The target is an HMA domain-containing protein from Porphyromonas macacae.

Target sequence: MEQKEFTVKGMMCEGCSGAVERVVSSLSGVQKARVILKEALLIVDYNPQTVSPESIARAVSDAGYEMIL

Starting nanobody, numbered sequentially along the chain: QVQLVESGGGLVQPGGSLRLSCAASGSSAEYVISGWYRQAPGKQRELVAHIAGGVSTNYADSVKGRFTISRDNAKNTVYLQMNSLKPEDTAVYYCNEERFYRDSSTGRVRRSYDSWGQGTQVTVSS

Backbone model:
């Protein structure tokens, strides 16, 4: 289990941060996802053997936001 | 050291309301994420709601529109207002608080604490 933080652009409101948290939390291998909106940060606890930062970034992109790798 | 004290659980009829409270000891942190989780018998603990920075909220789909999380920063207390309760909401409810700081030497955000309350039983029974 690793914990990493990522910058996510385009989250302008609580609805946006909630959508990002929900889509990332639903990925297999992600244990926990939470956003600090004021910092544009997504903090993820995940199993790197099951999911990659690239897969997380794709899920964020599909939700309409941009995760910086 | 952070201690979390939950209160407000109990027995309520379907359609009723309860307000859970979780009081945290200790000083403020740069970033605080407070949340409520629940665990029904034979099930895994699941997120109900969390709040970051006192303003950014996220809810499980099953409670959206019925539950409201809020935080009173002056009292270091997070609340869960539960309305329109259903038998499916029956569980032990746990509060959780994560505290983070930005490490000045690396620039990375690090978790300083991850604390859990003892749990409070909520029972919704007809």
């Amino acid at each position: 289990m690793e914990q990493k933080e990522f910058t996510v652009k385009g989250m302008m409101c609580e609805g946006c941060s909630g959508a990002v948290e929900r889509v990332v939390s639903s990925l297999s291998g992600v244990q926990k996802a939470r956003v600090i909106l004021k910092e544009a940060l997504l903090i993820v606890d995940y199993n790197p053997q099951t999911v990659s930062p690239e897969s997380i970034a794709r899920a964020v992109s599909d939700a309409g936001y941009e995760m910086i790798l | 050291q952070v201690q979390l004290v939950e209160s407000g659980g109990g027995l309520v009829q379907p359609g009723g309301s309860l307000r859970l409270s979780c009081a945290a000891s200790g000083s403020s942190a740069e970033y605080v994420i407070s949340g409520w989780y629940r665990q029904a018998p034979g099930k895994q603990r699941e997120l109900v709601a969390h709040i970051a920075g006192g303003v950014s909220t996220n809810y499980a789909d099953s409670v959206k529109g019925r539950f409201t999380i809020s935080r009173d920063n002056a009292k270091n207390t997070v609340y869960l207002q539960m309305n329109s309760l259903k038998p499916e909401d029956t569980a032990v409810y746990y509060c959780n608080e994560e505290r983070f700081y930005r490490d000045s030497s690396t620039g990375r955000v690090r978790r300083s604490y991850d604390s859990w309350g003892q749990g409070t039983q909520v029972t919704v029974s007809s």

Every structure and binding outcome here comes from a prediction model, and none is measured.

## Mutant 1

We begin with S34->T/V109->I, which is on a par with the parent sequence by the score. In the parent, binder S34 has no lasting target contact, while V109 in CDR3 hydrogen-bonds through its backbone to target E5. Both substitutions add a single carbon, but the mutant's placement is too uncertain to read its contacts. Neither is kept.

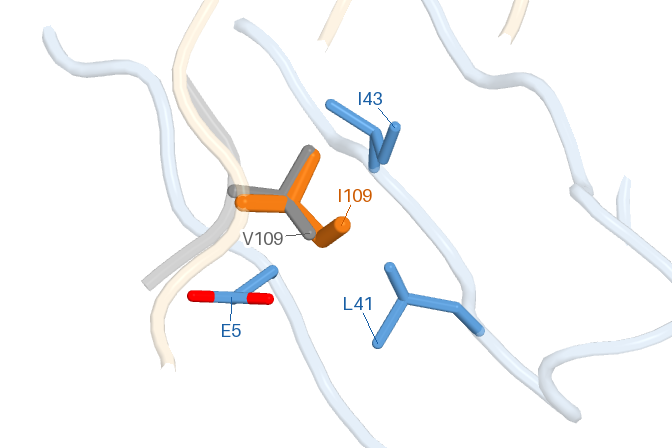
V109->I near target E5, L41 and I43, with the old side chain gray, the new one orange and target residues blue. Throughout, dashed lines are the polar contacts of just the one model drawn; the text goes by what most predictions agree on, which may be fewer bonds.

## Mutant 2

R111->Y, on its own, is inferior by the score. The parent's CDR3 arginine forms a salt bridge with target D45, although it also sits near the like-charged target R34. Tyrosine cannot make that bridge, which may be the cost here, but the mutant has no reliable pose to confirm it. The parent stands.

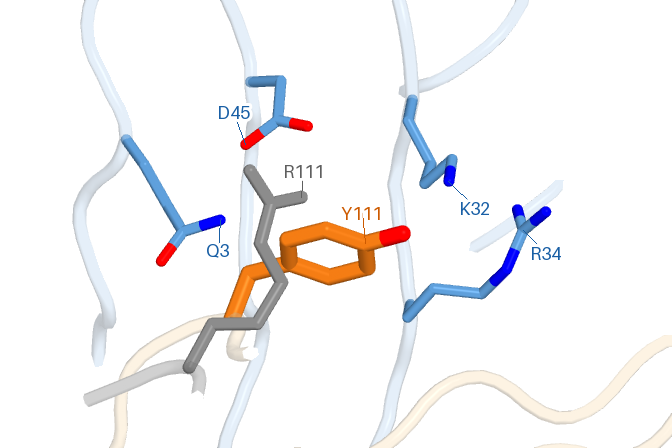
R111->Y with target Q3, K32, R34 and D45.

## Mutant 3

With A52->Q/S56->N, both in CDR2, the score is essentially unchanged. The original side chains only graze the target. Now Q52 hydrogen-bonds to the backbone of target V35 and L37, and N56 rests against L37. CDR3 gains contacts too, but binder H50 leaves target R34 and binder N58 loses its bond to target E21. Gains and losses may cancel, and the pair is set aside.

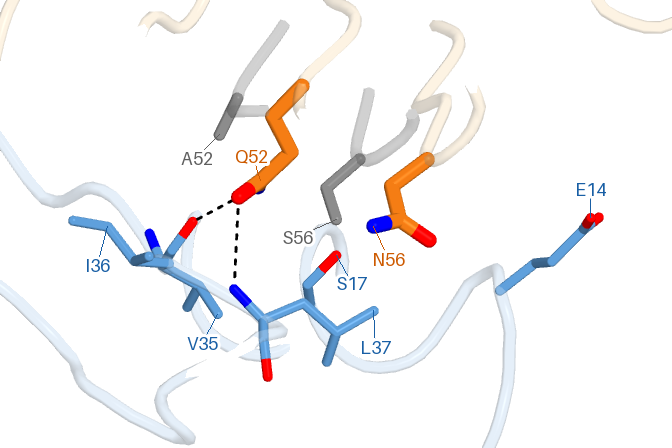
A52->Q/S56->N with target E14, S17, V35, I36 and L37.

## Mutant 4

The score rates A52->I/R108->F inferior to the parent sequence. Binder A52 had brushed target V35, and R108 had lain against target E5. Both replacements are hydrophobic, and phenylalanine is plausibly a poorer neighbor for glutamate. Without a trustworthy pose we cannot apportion the blame, and both are dropped.

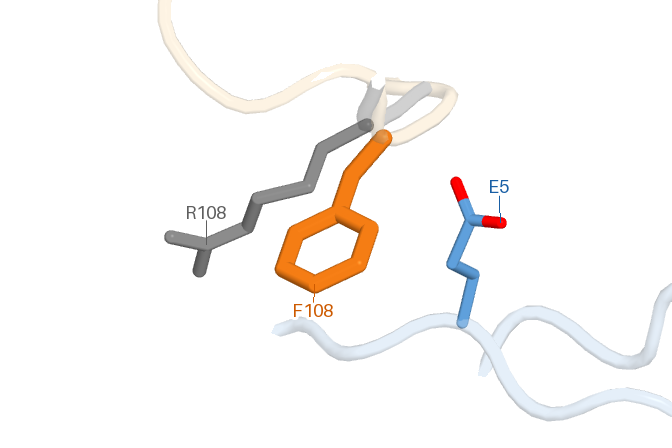
R108->F beside target E5.

## Mutant 5

A52->Q alone ties with the parent by the score. Glutamine's amide again reaches the backbone of target V35 and L37, which alanine's methyl cannot do. Again binder H50 comes away from target R34, and binder N58 from target E21. The new hydrogen bonds bring no net predicted gain, so the parent stays.

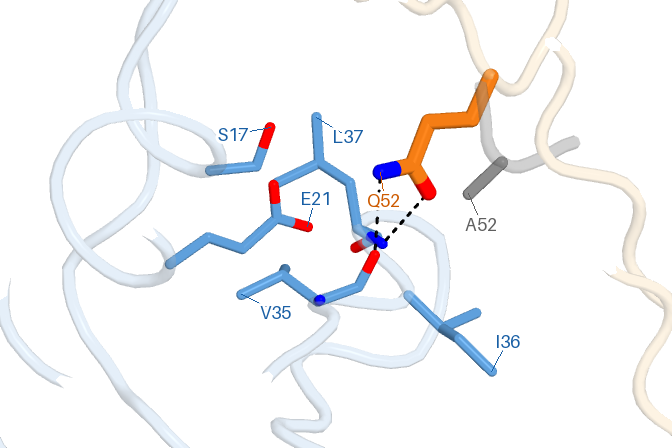
A52->Q with target S17, E21, V35, I36 and L37.

## Mutant 6

Next comes S56->M/F100->D/R111->Y, which is inferior by the score and is discarded. In the parent, binder S56 skims the target, F100 leans on target I43, and R111 pairs with target D45. Aspartate is a poor chemical match for isoleucine, but the pose is uncertain, and R111->Y has already lost ground by itself.

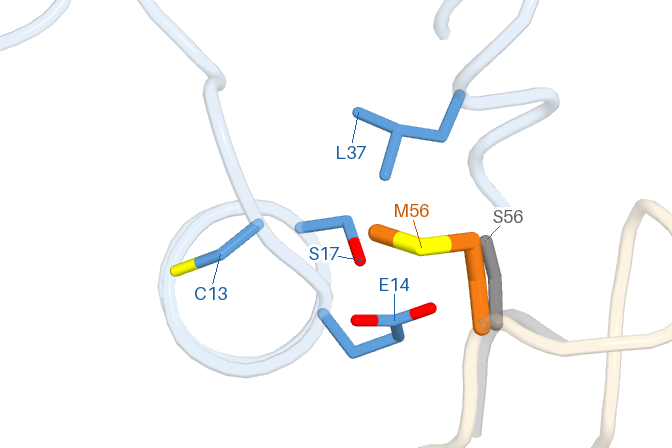
S56->M, laid onto the earlier design's pose, with target C13, E14, S17 and L37.

## Mutant 7

S56->I/F100->Y comes out inferior by the score. It places a branched side chain where binder S56 lightly met target E14, S17 and L37, and adds a hydroxyl to the ring that lay against target I43. Crowding or a buried polar group could be responsible, though no dependable pose shows either. We keep the parent.

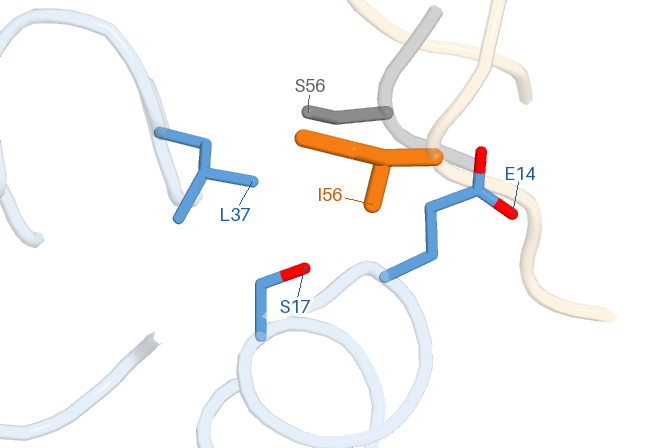
S56->I with target E14, S17 and L37.

## Mutant 8

By the score, R102->K/R108->F/V109->K is inferior. All three CDR3 positions engage the target in the parent: R102 forms a salt bridge with E39, R108 lies along E5, and the V109 backbone bonds to E5. The model cannot place the mutant with confidence, so the cause stays open, and none of these substitutions goes forward.

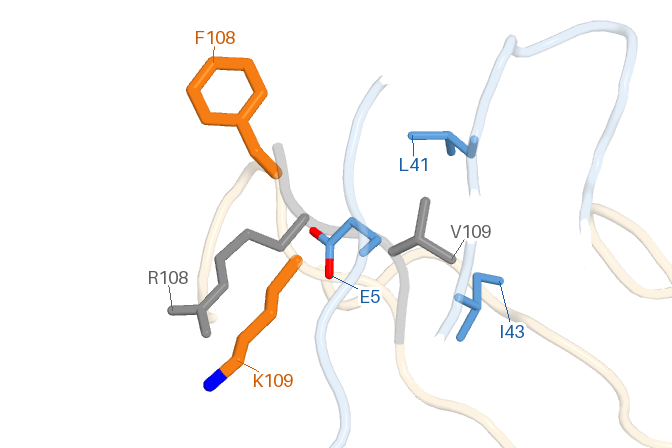
V109->K and R108->F, laid onto the earlier design's pose, with target E5, L41 and I43.

## Mutant 9

A52->Q/G53->D/S112->E leaves the score about where it was. Binder Q52 bonds to the backbone of target V35 and nestles against I36, and binder D114 gains a salt bridge to target K32. The two new acidic residues, like those they replace, find no steady partner. The parent sequence is unchanged.

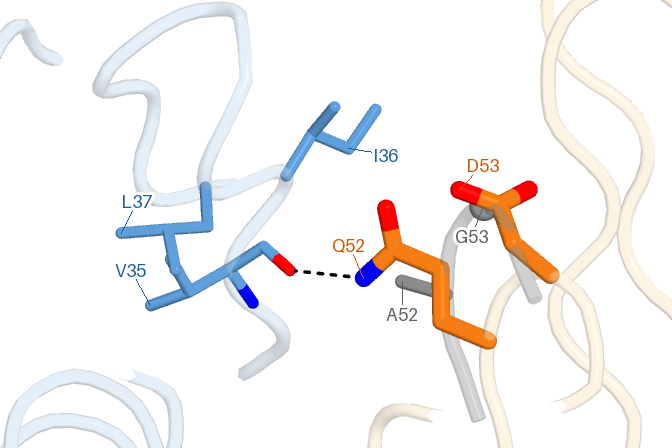
A52->Q/G53->D with target V35, I36 and L37.

## Mutant 10

A52->Q/G53->S/R111->Y is superior by the score and becomes the parent sequence. Binder Q52 bonds to the backbone of target V35 and L37, while S53 reaches target K38, which glycine did not. Y111 gives up the D45 salt bridge and escapes the repulsion from R34, instead lying against target K32 and bonding through its backbone to Q3. Binder E98 and F100 settle against target R34, while H50 and N58 lose their bonds to target E21.

Notice that A52->Q alone was neutral and R111->Y alone was inferior. G53->S has not been tried separately, so the credit belongs to the combination.

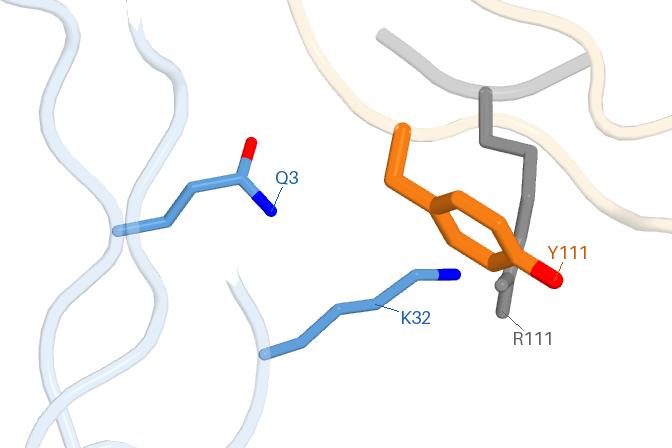
R111->Y, with the old binder laid onto the new pose, beside target Q3 and K32.

## Mutant 11

For S105->L/Y113->D, the score is far superior, and both substitutions are carried forward. Yet neither CDR3 position holds a steady target contact, before or after. Elsewhere, binder H50 returns to target R34 and Y111 moves off target K32. These contacts do not explain so large a gain; an effect on the loop's shape is only a guess.

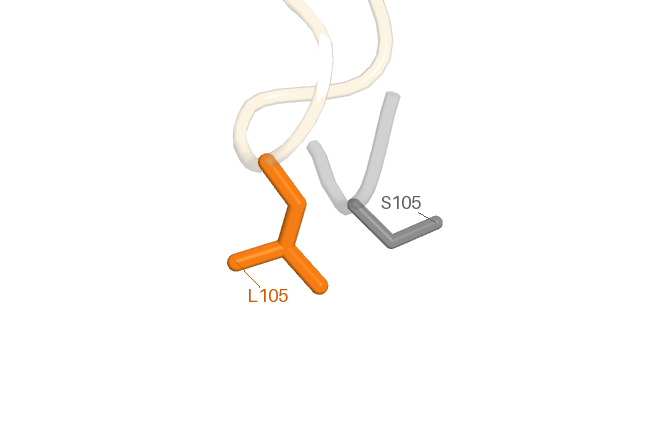
S105->L, with no target residue close enough to be drawn.

## Mutant 12

Y111->N is far inferior to the new parent by the score. The backbone hydrogen bond from binder Y111 to target Q3 fades to a glancing contact, and the binder also loses V55 against target L37 and R108 against target E5. A large side chain may help hold this stretch of CDR3 in place. Tyrosine stays.

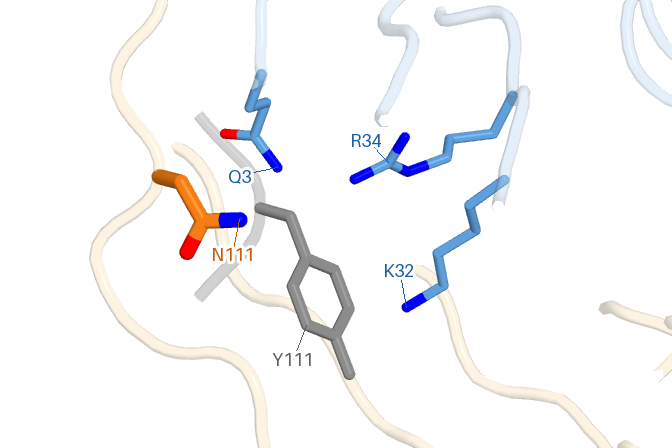
Y111->N with target Q3, K32 and R34.

## Mutant 13

Enlarging the ring with F100->W gives a mutant that is inferior by the score. Tryptophan covers the same target residues as phenylalanine: R34, I36 and I43. But binder H50 and E98 no longer press against R34, and Y111 loses its bond to target Q3. Despite a new backbone bond from binder S56 to target G15, the extra bulk seems to unsettle its neighbors. F100 is retained.

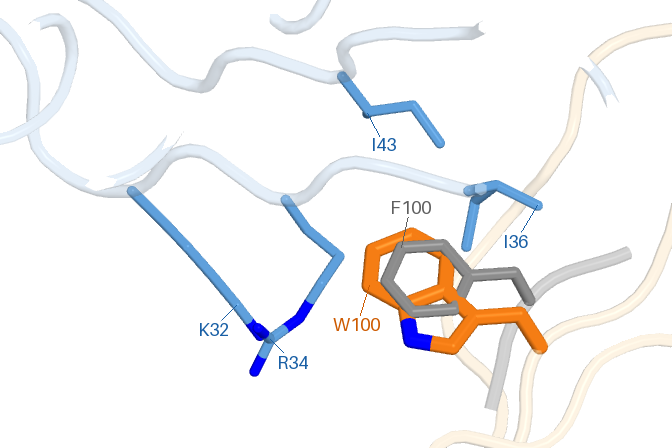
F100->W with target K32, R34, I36 and I43.

## Mutant 14

The score finds E98->Y far inferior. In the parent, this CDR3 glutamate forms salt bridges with target K32 and R34. Tyrosine is neutral and bulkier, and with it the model finds no convincing pose. We can infer that these basic residues favor an acidic partner, and E98 remains.

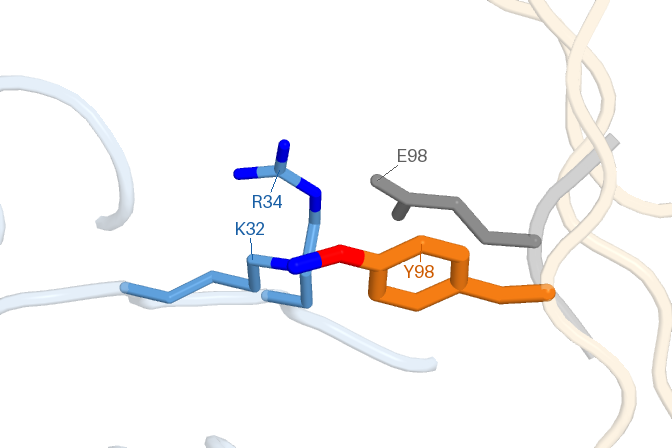
E98->Y with target K32 and R34.

## Mutant 15

R110->Y proves superior by the score, giving us a new parent sequence. Arginine and tyrosine alike only brush target Q3. The gains lie elsewhere: binder I33 meets target I36, and Y111 is back against target K32. The benefit therefore looks indirect, perhaps through better seating of CDR3.

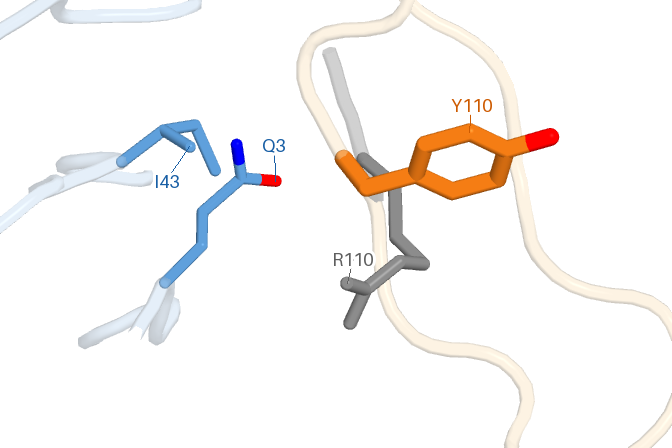
R110->Y with target Q3 and I43.

## Mutant 16

With S53->P, the mutant is far inferior by the score. Binder S53 had rested against target K38, whereas proline makes no lasting contact, and neighboring Q52 loses its side-chain packing with target L37. Proline restricts the backbone and may distort this part of CDR2. We stay with serine.

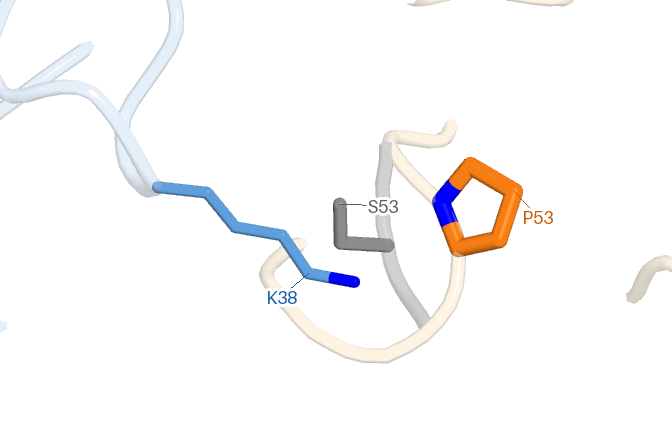
S53->P beside target K38.

## Mutant 17

V55->I/S56->G is inferior by the score, and the parent holds. Binder I55 keeps valine's contact with target L37 and extends to K38, but S53 loses K38. G56 gives up serine's faint contact with target E14. The larger residue may displace S53, or glycine may loosen the loop; this mutant cannot separate the two.

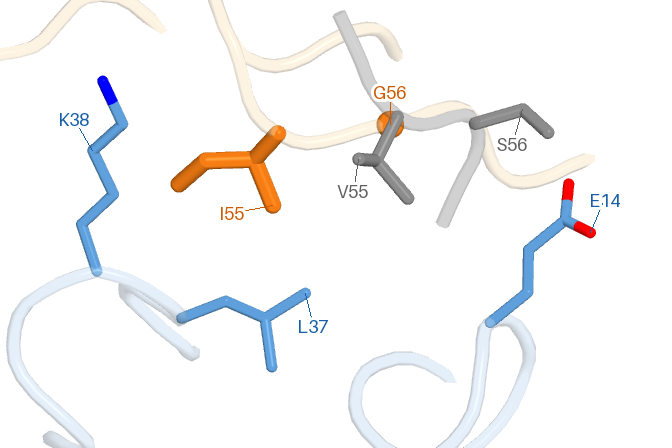
V55->I/S56->G with target E14, L37 and K38.

## Mutant 18

By the score, H50->E is inferior to the parent. The CDR2 histidine sits loosely by target E21 and R34. Glutamate gains a salt bridge to R34 but brings its charge close to E21, and binder Q52, S53 and N58 lose contacts with target L37, K38 and R22, respectively. Repulsion and the disturbed loop probably outweigh the bridge, so H50 is kept.

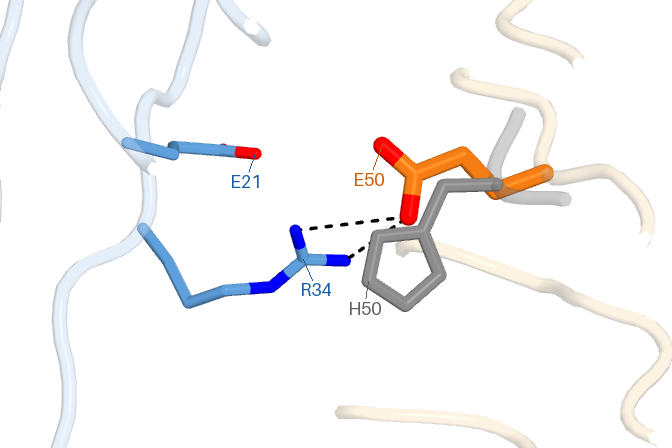
H50->E with target E21 and R34.

## Mutant 19

Y111->R, restoring the original residue, is far inferior by the score and is not adopted. Arginine keeps the backbone bond to target Q3 and the packing against K32, and even recovers the salt bridge to D45. However, its positive charge now lies beside K32, a likely penalty. Tyrosine's value evidently depends on context, since the starting nanobody did better with arginine.

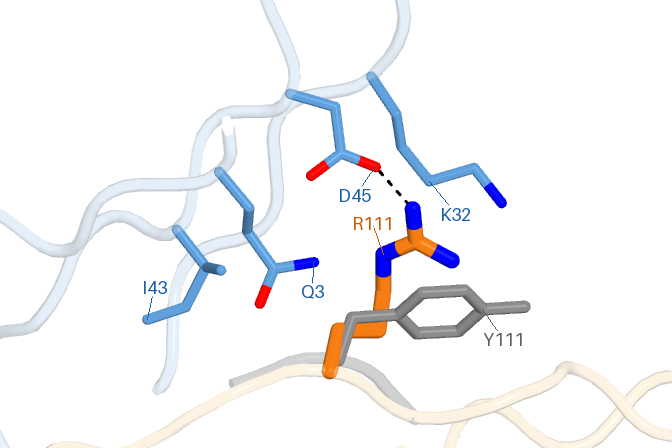
Y111->R with target Q3, K32, I43 and D45.

## What the target asks of a binder

The best design carries A52->Q/G53->S/S105->L/R110->Y/R111->Y/Y113->D. It is far superior to the start by the score, and its interface is predicted with confidence.

Final sequence: QVQLVESGGGLVQPGGSLRLSCAASGSSAEYVISGWYRQAPGKQRELVAHIQSGVSTNYADSVKGRFTISRDNAKNTVYLQMNSLKPEDTAVYYCNEERFYRDSLTGRVYYSDDSWGQGTQVTVSS

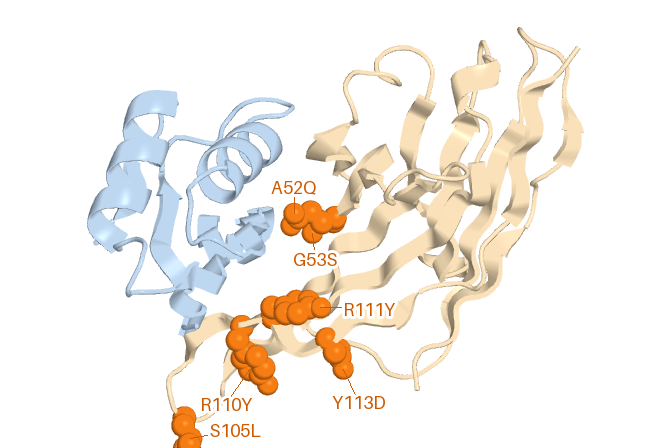
The final complex, with the target pale blue, the binder pale orange and side chains that differ from the start as orange spheres.

The predictions favor an acidic residue at binder position 98, facing target K32 and R34, and phenylalanine at 100, covering target R34, I36 and I43. At 111 they favor a large, uncharged tyrosine, given the other substitutions. The backbones of binder V109 and Y111 bond to target E5 and Q3, while binder Y31 and R102 hold target E39, and I33 lies against target R34 and I36.

In CDR2, the favored arrangement has glutamine at 52 bonding to the backbone of target V35 and L37, serine at 53 against K38, and compact V55 and T57 against L37. Binder L105, Y110 and D113 are worth keeping despite making little or no contact, although L105 and D113 were only tested together.

The predictions argue against losing the acid at 98, enlarging the ring at 100, placing proline at 53, adding an acid at 50 beside target E21, or putting asparagine or arginine at 111 in the improved design. An extra salt bridge is no guarantee of better predicted binding when a like charge lies next door.